# A minibinder against a hemerythrin-like protein

The target is a hemerythrin-like domain-containing protein from Pseudomonadota.

Target sequence: MANRTQWDPRLGVGNDTLDAQHRDLLAHCNALADCLAETGAEAGKTFRRLFEELMALSREHFAAEEALLAKAGYPDLEAYRHEREEFDYLAADIATTENFDKDELQTFLALWWTGHILGSAKTQRPFLAQPAG

Starting binder: MSEERKREREEAKRRLRELEEKLKEKGASRRILIALRMASLALDRFGDDIEPAREQLAALRELLKNDPEMADFFDEVDEALTEVYNYYEEKRRR

Predicted complex (target, then binder):
Amino acid sequence: MANRTQWDPRLGVGNDTLDAQHRDLLAHCNALADCLAETGAEAGKTFRRLFEELMALSREHFAAEEALLAKAGYPDLEAYRHEREEFDYLAADIATTENFDKDELQTFLALWWTGHILGSAKTQRPFLAQPAG
Amino acid sequence: MSEERKREREEAKRRLRELEEKLKEKGASRRILIALRMASLALDRFGDDIEPAREQLAALRELLKNDPEMADFFDEVDEALTEVYNYYEEKRRR
């Protein structure tokens, strides 16, 4: 199980709201990984609940992030929207498959969010960081 | 970045989409198809920063190495991940 990412201040985009959301999303990905180490009906229910919480957090995060990027004049907003749409599609595609593979779902969520957050720290920080002051 | 680099990135993404469609027609699993999409997203996510791109591509290779379908699709998947890696390595060197 190599699908855990611990929060590190280097991952921040410099906006308190977005950084808190990114932190919470990574924590949910890590919690899903913990559920995979357990068996039984209760582990399955917990996995489903954590996944649903993660998806609700993702929708809240995307709305906040897109609004801030648009306000800041971020030049690649169309690419951002396509990335967001692809996340929603892939997560739903996996999760609505009968007898879906929990390891597959957790792995792609962890990779997606880790990559999103690393990319945001590199490409969005110049537009989102709050001035020190 | 430059218009030339933007065109190279879009061309690499186009080739990955073509490979994805080819593998879908051959019946590749969702796991393999999602790995190709994640490789393509790396081209959008990391700009010119090769280190997070390299890390994500390595994680994708580890995910897929024990997939029972990899024996059937190894050459195609390896080609796709290598193409993304080479995009970053070529620009970093020169």
């Amino acid at each position: 199980m190599a699908n855990r990412t611990q929060w590190d201040p280097r991952l921040g985009v410099g906006n308190d709201t977005l950084d808190a959301q990114h932190r919470d999303l990574l924590a949910h990905c890590n919690a899903l990984a913990d559920c995979l180490a357990e068996t039984g009906a209760e582990a399955g229910k917990t996995f489903r609940r954590l996944f649903e919480e993660l998806m609700a957090l993702s929708r809240e995060h995307f709305a906040a992030e897109e609004a801030l990027l648009a306000k800041a004049g971020y030049p690649d907003l169309e690419a951002y929207r396509h990335e967001r749409e692809e996340f929603d599609y892939l997560a739903a595609d996996i999760a609505t498959t009968e007898n879906f593979d929990k390891d597959e779902l957790q792995t792609f969520l962890a990779l997606w969010w880790t990559g999103h957050i690393l990319g945001s720290a590199k490409t969005q920080r110049p537009f989102l960081a709050q001035p020190a002051g | 970045m430059s218009e030339e680099r933007k065109r190279e990135r879009e061309e690499a993404k186009r080739r990955l989409r073509e490979l994805e469609e080819k593998l879908k027609e051959k019946g590749a699993s969702r796991r393999i198809l999602i790995a190709l999409r994640m490789a393509s997203l790396a081209l959008d996510r990391f700009g010119d920063d090769i280190e997070p791109a390299r890390e994500q591509l390595a994680a994708l290779r580890e995910l897929l190495k024990n997939d029972p379908e990899m024996a059937d699709f190894f050459d195609e998947v390896d080609e796709a991940l290598t193409e993304v890696y080479n995009y970053y390595e070529e620009k970093r060197r020169r």

Every structure and every change in binding described here is a computed prediction, not a measurement.

## Helix 2 and the start of helix 3

Trial 1 makes the swap Leu41→Gln in the binder's helix 2, where the leucine rests against target Glu83. Edited this way, the binder is predicted to bind far less strongly than the starting design, which remains the incumbent, or best design so far. No reliable bound structure emerges, but a polar amide may be a poor substitute for leucine's nonpolar surface.

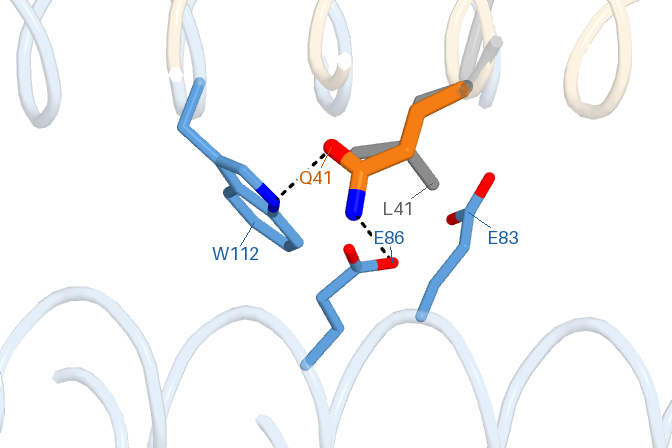
Leu41→Gln, with the old side chain in gray, the new one in orange, and target Glu83, Glu86 and Trp112 in blue. Throughout, dashed lines are the polar contacts of just the one model drawn; some don't hold up in repeat predictions, and the text doesn't count them.

Trial 2 tries Pro52→Trp in helix 3, where the proline just grazes target Leu118. The predicted verdict is strongly destabilizing for binding. The variant cannot be placed with confidence; perhaps the bulky indole finds no room.

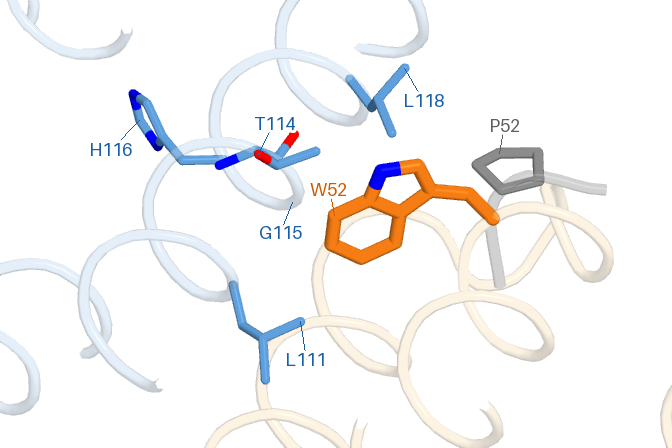
Pro52→Trp, laid onto the earlier pose, near target Leu111, Gly115 and Leu118.

Trial 3 combines Arg30→Pro and Phe46→Leu. Arg30 forms salt bridges with target Asp93 and Glu104, hydrogen-bonds to Thr97 and leans on Ile94, while the binder's Phe46 covers target Gly115, Leu118 and Gly119. After these swaps, the binder shows a large loss in predicted affinity. There is no dependable pose, and either swap could be responsible: proline cannot make arginine's polar bonds, and leucine lacks phenylalanine's flat face.

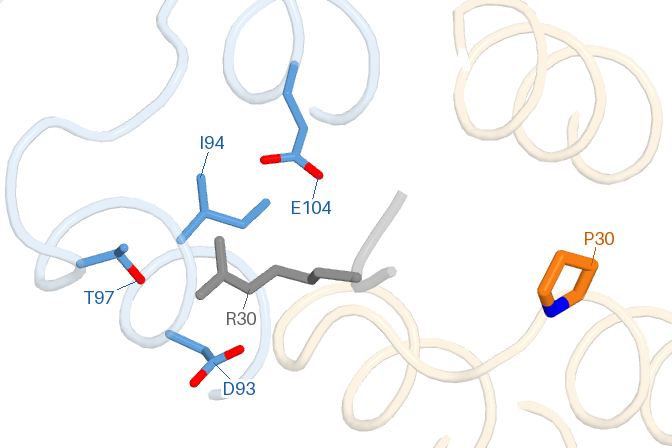
Arg30→Pro, laid onto the earlier pose, with target Asp93, Ile94, Thr97 and Glu104.

Trial 4 pairs Arg30→Thr, at that same acidic patch, with Arg45→Val. Arg45 forms a salt bridge with target Glu83, hydrogen-bonds to the backbone of Trp112, and lies against Trp112, Gly115 and His116. With both swaps made, the binder is expected to bind far worse. Its placement is uncertain, but neither short, neutral side chain could replace an arginine's salt bridges.

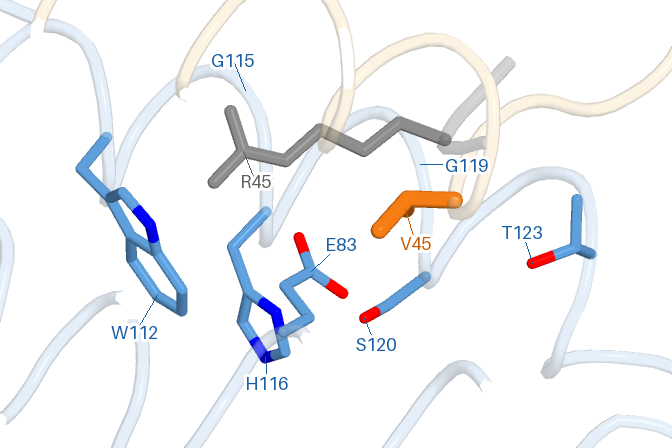
Arg45→Val, laid onto the earlier pose, near target Glu83, Trp112, Gly115 and His116.

Trial 5 makes Arg37→Val and Phe46→Leu, replacing the salt-bridge partner of target Glu86 and the ring over the target's glycines. The double swap compromises predicted affinity. No trustworthy pose shows whether the lost charge or the lost ring matters more.

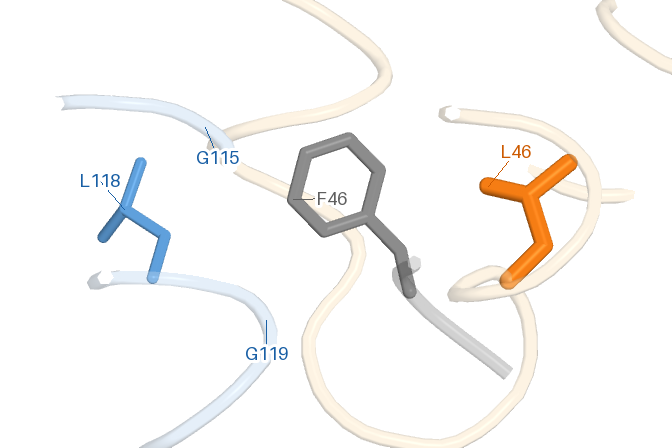
Phe46→Leu, laid onto the earlier pose, with target Gly115, Leu118 and Gly119.

Trial 6 combines Arg30→Leu at the acidic patch with Met38→Ile, where the methionine touches target Leu111 and Trp112. This variant is predicted to bind far less avidly than the incumbent, and its contacts are unresolved. Losing the charge at position 30 is again a suspect, though branched isoleucine may also fit poorly where flexible methionine sits.

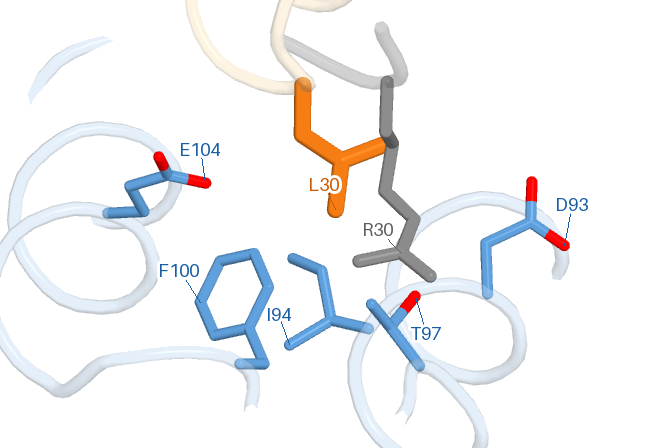
Arg30→Leu near target Asp93, Ile94, Thr97 and Glu104.

Trial 7 makes Phe46→Ala alone, removing the ring from target Gly115, Leu118 and Gly119. So edited, the binder is expected to bind less strongly. The model settles on no clear pose. Glycines leave a shallow hollow on a helix, which a phenyl ring plausibly fills better than a methyl group.

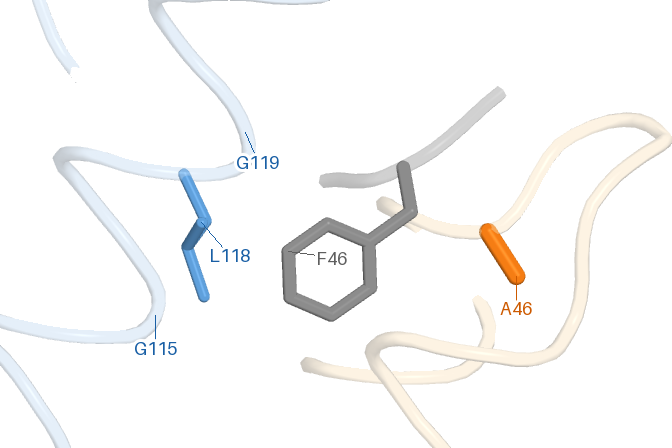
Phe46→Ala with target Gly115, Leu118 and Gly119.

## The surface around target Glu104

Trial 8 applies Arg31→Leu and Met70→Gln to the starting design. Arg31 forms a salt bridge with target Asp101 and touches Glu104, whereas Met70, in the binder's helix 4, has no lasting target contact. After these swaps, the binder shows a gain in predicted affinity, and both are carried forward in the new incumbent.

Leu31 sits against target Glu104, Thr107 and Phe108, and Gln70 still makes no consistent contact. The pose shifts: binder Arg30 gains a hydrogen bond to the backbone of target Asp93, and binder Leu41 reaches target His82 and Glu86, while binder Met38 leaves target Leu111. Nonpolar packing by Leu31 is a plausible cause, but the two swaps are not separated.

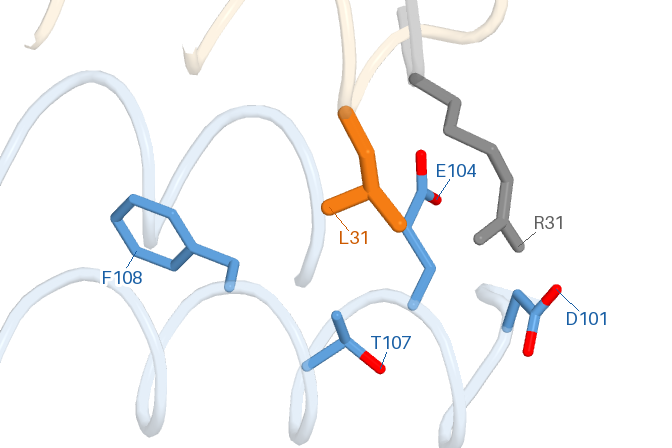
Arg31→Leu with target Asp101, Glu104, Thr107 and Phe108.

Trial 9 makes Leu31→Tyr at that newly packed site, together with Phe46→Tyr, where the ring now touches target Gly119 and Thr123. With both tyrosines in place, the binder is predicted to bind far worse. No convincing complex results. Extra bulk at position 31 or a poorly accommodated hydroxyl at 46 could be the reason.

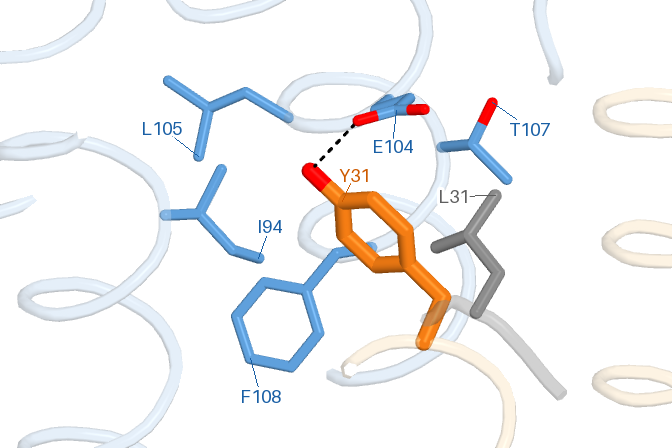
Leu31→Tyr near target Ile94, Glu104, Thr107 and Phe108.

## The acidic patch at target Glu83 and Glu86

Trial 10 reverses a charge with Arg45→Glu. In the incumbent, Arg45 forms a salt bridge with target Glu83, lies against Tyr80, and hydrogen-bonds to His116 and Ser120. The swap severely compromises predicted affinity. The binder adopts a different pose, with Glu45 beside target Leu118, Ala121 and Lys122 and paired with target Arg125. Repulsion from target Glu83 probably disfavors the earlier arrangement.

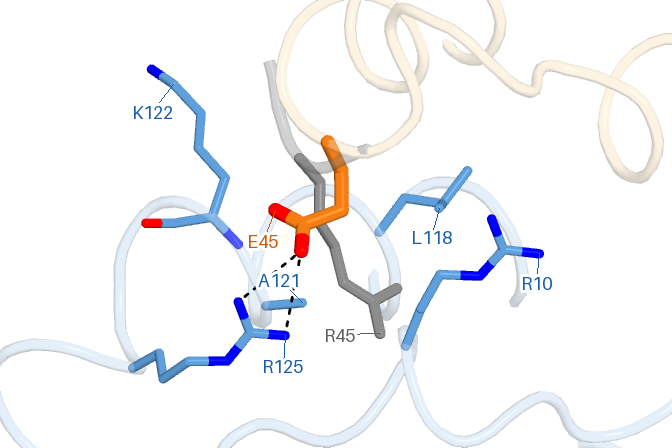
Arg45→Glu, with the old binder laid onto the new pose, near target Leu118, Ala121, Lys122 and Arg125.

Trial 11 makes Leu41→Lys, where the leucine contacts target His82, Glu86 and Trp112. The variant is expected to bind far less avidly than the incumbent. Lys41 gains a salt bridge to target Glu86 but gives up leucine's packing, and binder Arg45 loses target Tyr80 and its hydrogen bond to His116. As with glutamine, the result suggests that position 41 needs nonpolar surface despite its acidic surroundings.

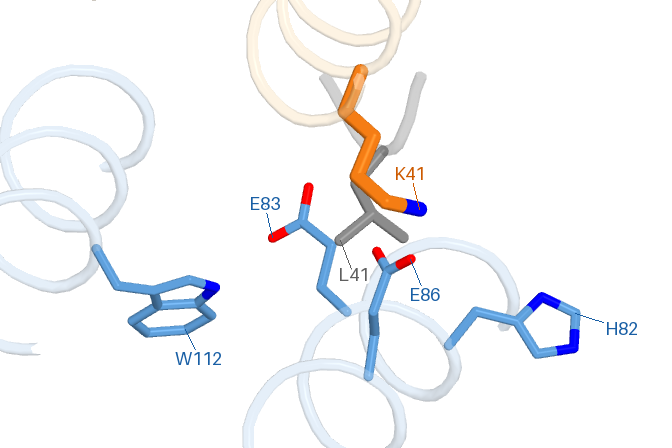
Leu41→Lys with target His82, Glu83, Glu86 and Trp112.

Trial 12 tries Arg45→Gln, making the partner of target Glu83 neutral. With this swap, the binder is predicted to bind less strongly. Gln45 keeps only a hydrogen bond to Glu83, and binder Leu41 loses target His82. The penalty is milder than for glutamate, consistent with a site that prefers positive to neutral, and neutral to negative.

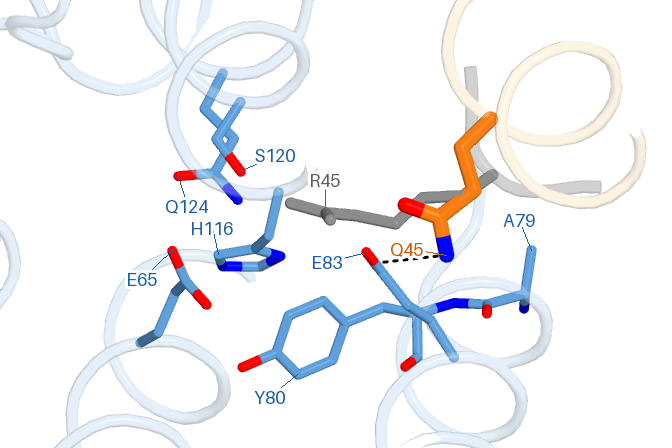
Arg45→Gln near target Tyr80, Glu83, His116 and Ser120.

## The flanks: helix 3 and the edge of helix 2

Trial 13 makes Gln56→Tyr in helix 3. The glutamine hydrogen-bonds to the backbone of target Leu111 and touches both Leu111 and Gly115. The computed verdict is stabilizing for binding, so Tyr56 joins the incumbent. The tyrosine rests on target Leu111 without the hydrogen bond, while binder Leu41 gains target Glu83 and binder Phe46 gains target Pro75. An aromatic ring may suit the nonpolar leucine well enough to offset contacts lost by binder Arg30 and Arg45.

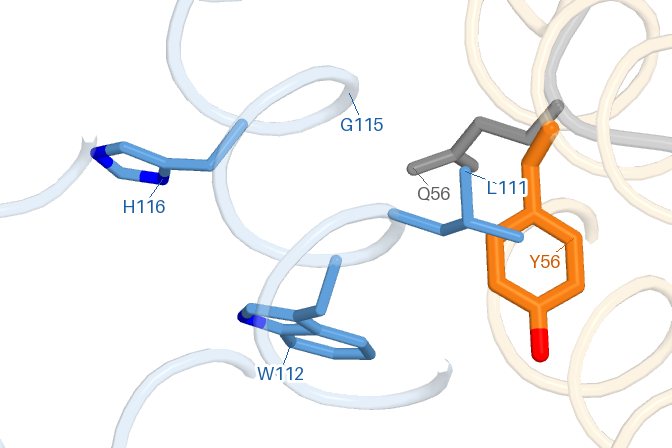
Gln56→Tyr with target Leu111, Trp112, Gly115 and His116.

Trial 14 makes Leu33→Lys in helix 2, where the leucine has no persistent contact with the target. After the swap, the binder shows a gain in predicted affinity and becomes the incumbent. Lys33 hydrogen-bonds to target Tyr89 and forms a salt bridge with Asp93. The pose shifts, so binder Ile34 trades target Leu90 for Ile94 and Glu104, and binder Leu31 leaves target Thr107 and Phe108. The likely benefit is that a long, positive side chain engages polar groups that leucine cannot use.

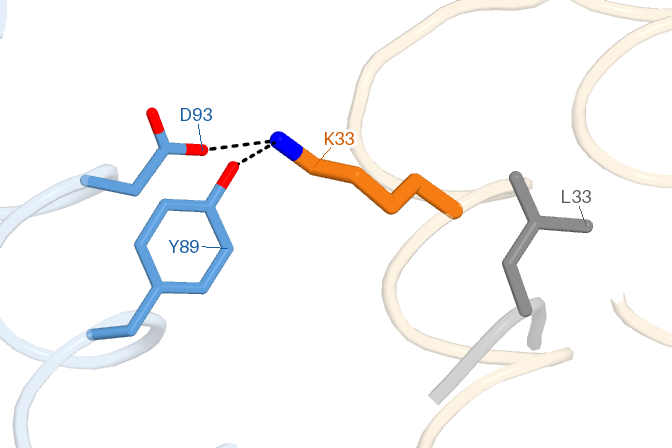
Leu33→Lys with target Tyr89 and Asp93.

Trial 15 combines Leu31→Arg with Leu63→Phe. Leu31 now only brushes target Glu104, while Leu63, in the binder's helix 3, nestles against target Asp103, Glu104 and Thr107. With both swaps made, the binder is expected to bind worse. Arg31 recovers its salt bridge with target Asp101, and Phe63 meets target Thr107 and Leu111. However, binder Ala59 loses Leu111, and binder Arg45 loses its hydrogen bond to the backbone of target Gly115, so the larger ring may unsettle the fit.

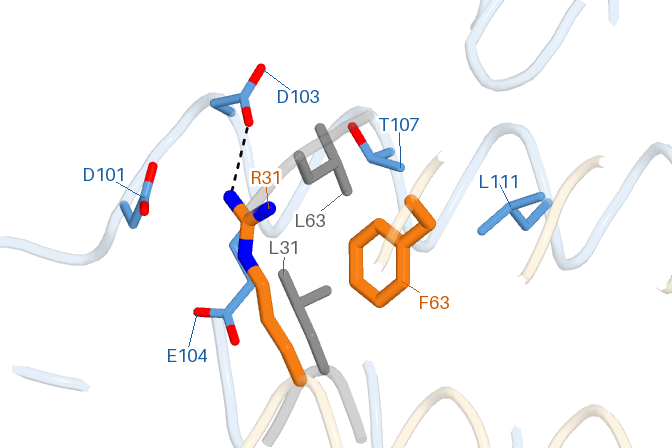
Leu63→Phe and Leu31→Arg, with the old binder laid onto the new pose, near target Asp101, Asp103, Glu104, Thr107 and Leu111.

Trial 16 isolates Leu63→Phe, at the same site by target Asp103, Glu104 and Thr107. Alone, the swap severely compromises predicted affinity. Phe63 touches Asp103 and Thr107 but not Glu104, binder Met38 loses target Phe108, and binder Arg45 again loses its bond to target Gly115. The ring seems too bulky here. The milder loss in trial 15 suggests that, alongside Phe63, arginine serves better than leucine at position 31.

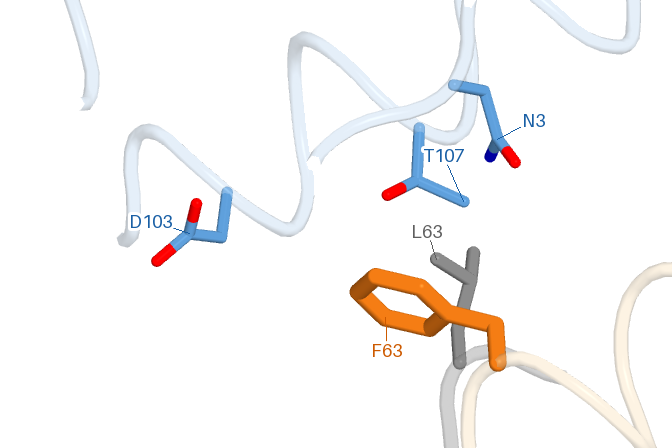
Leu63→Phe, with the old binder laid onto the new pose, near target Asn3, Asp103 and Thr107.

## The whole interface

The best design is the incumbent from trial 14, carrying Arg31→Leu, Leu33→Lys, Gln56→Tyr and Met70→Gln. It is predicted to bind far better than the start, through a confidently modelled interface.

Final binder: MSEERKREREEAKRRLRELEEKLKEKGASRLIKIALRMASLALDRFGDDIEPAREYLAALRELLKNDPEQADFFDEVDEALTEVYNYYEEKRRR

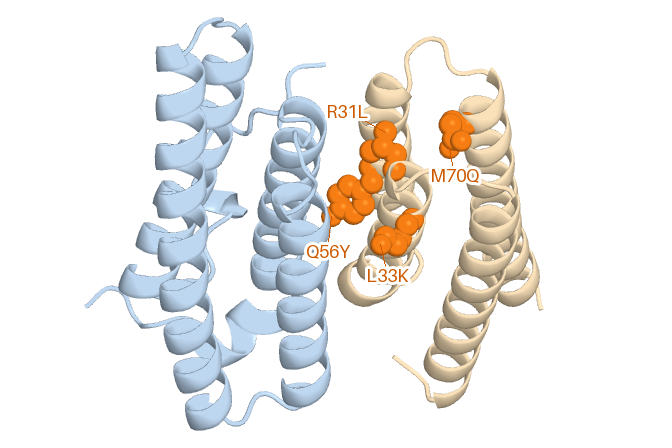
The final complex, with the target pale blue, the binder pale orange, and side chains that differ from the start as orange spheres.

The predictions favor long, positive side chains along binder helix 2: Arg30 and Lys33 at target Asp93, Arg37 at target Glu86, and Arg45 at target Glu83. Single swaps support Lys33 and Arg45, whereas the case for Arg30 and Arg37 rests on contacts and paired swaps.

Among these charges, the predictions favor nonpolar packing, with leucine at binder position 41 and phenylalanine at 46, over the target's glycines. Binder Ile34 and Met38 also pack against the target, though neither is tested alone. On helix 3, the preferred residues are tyrosine at 56, joining binder Ala59 and Leu60 around target Leu111, and leucine at 63. The choice at position 31 appears to depend on the rest of the design.

The predictions argue against polar or charged residues at 41, a lost or reversed charge at 45, a small side chain at 46, and bulky rings at 52 or 63. A new salt bridge looks most useful at a position that has no packing of its own to give up.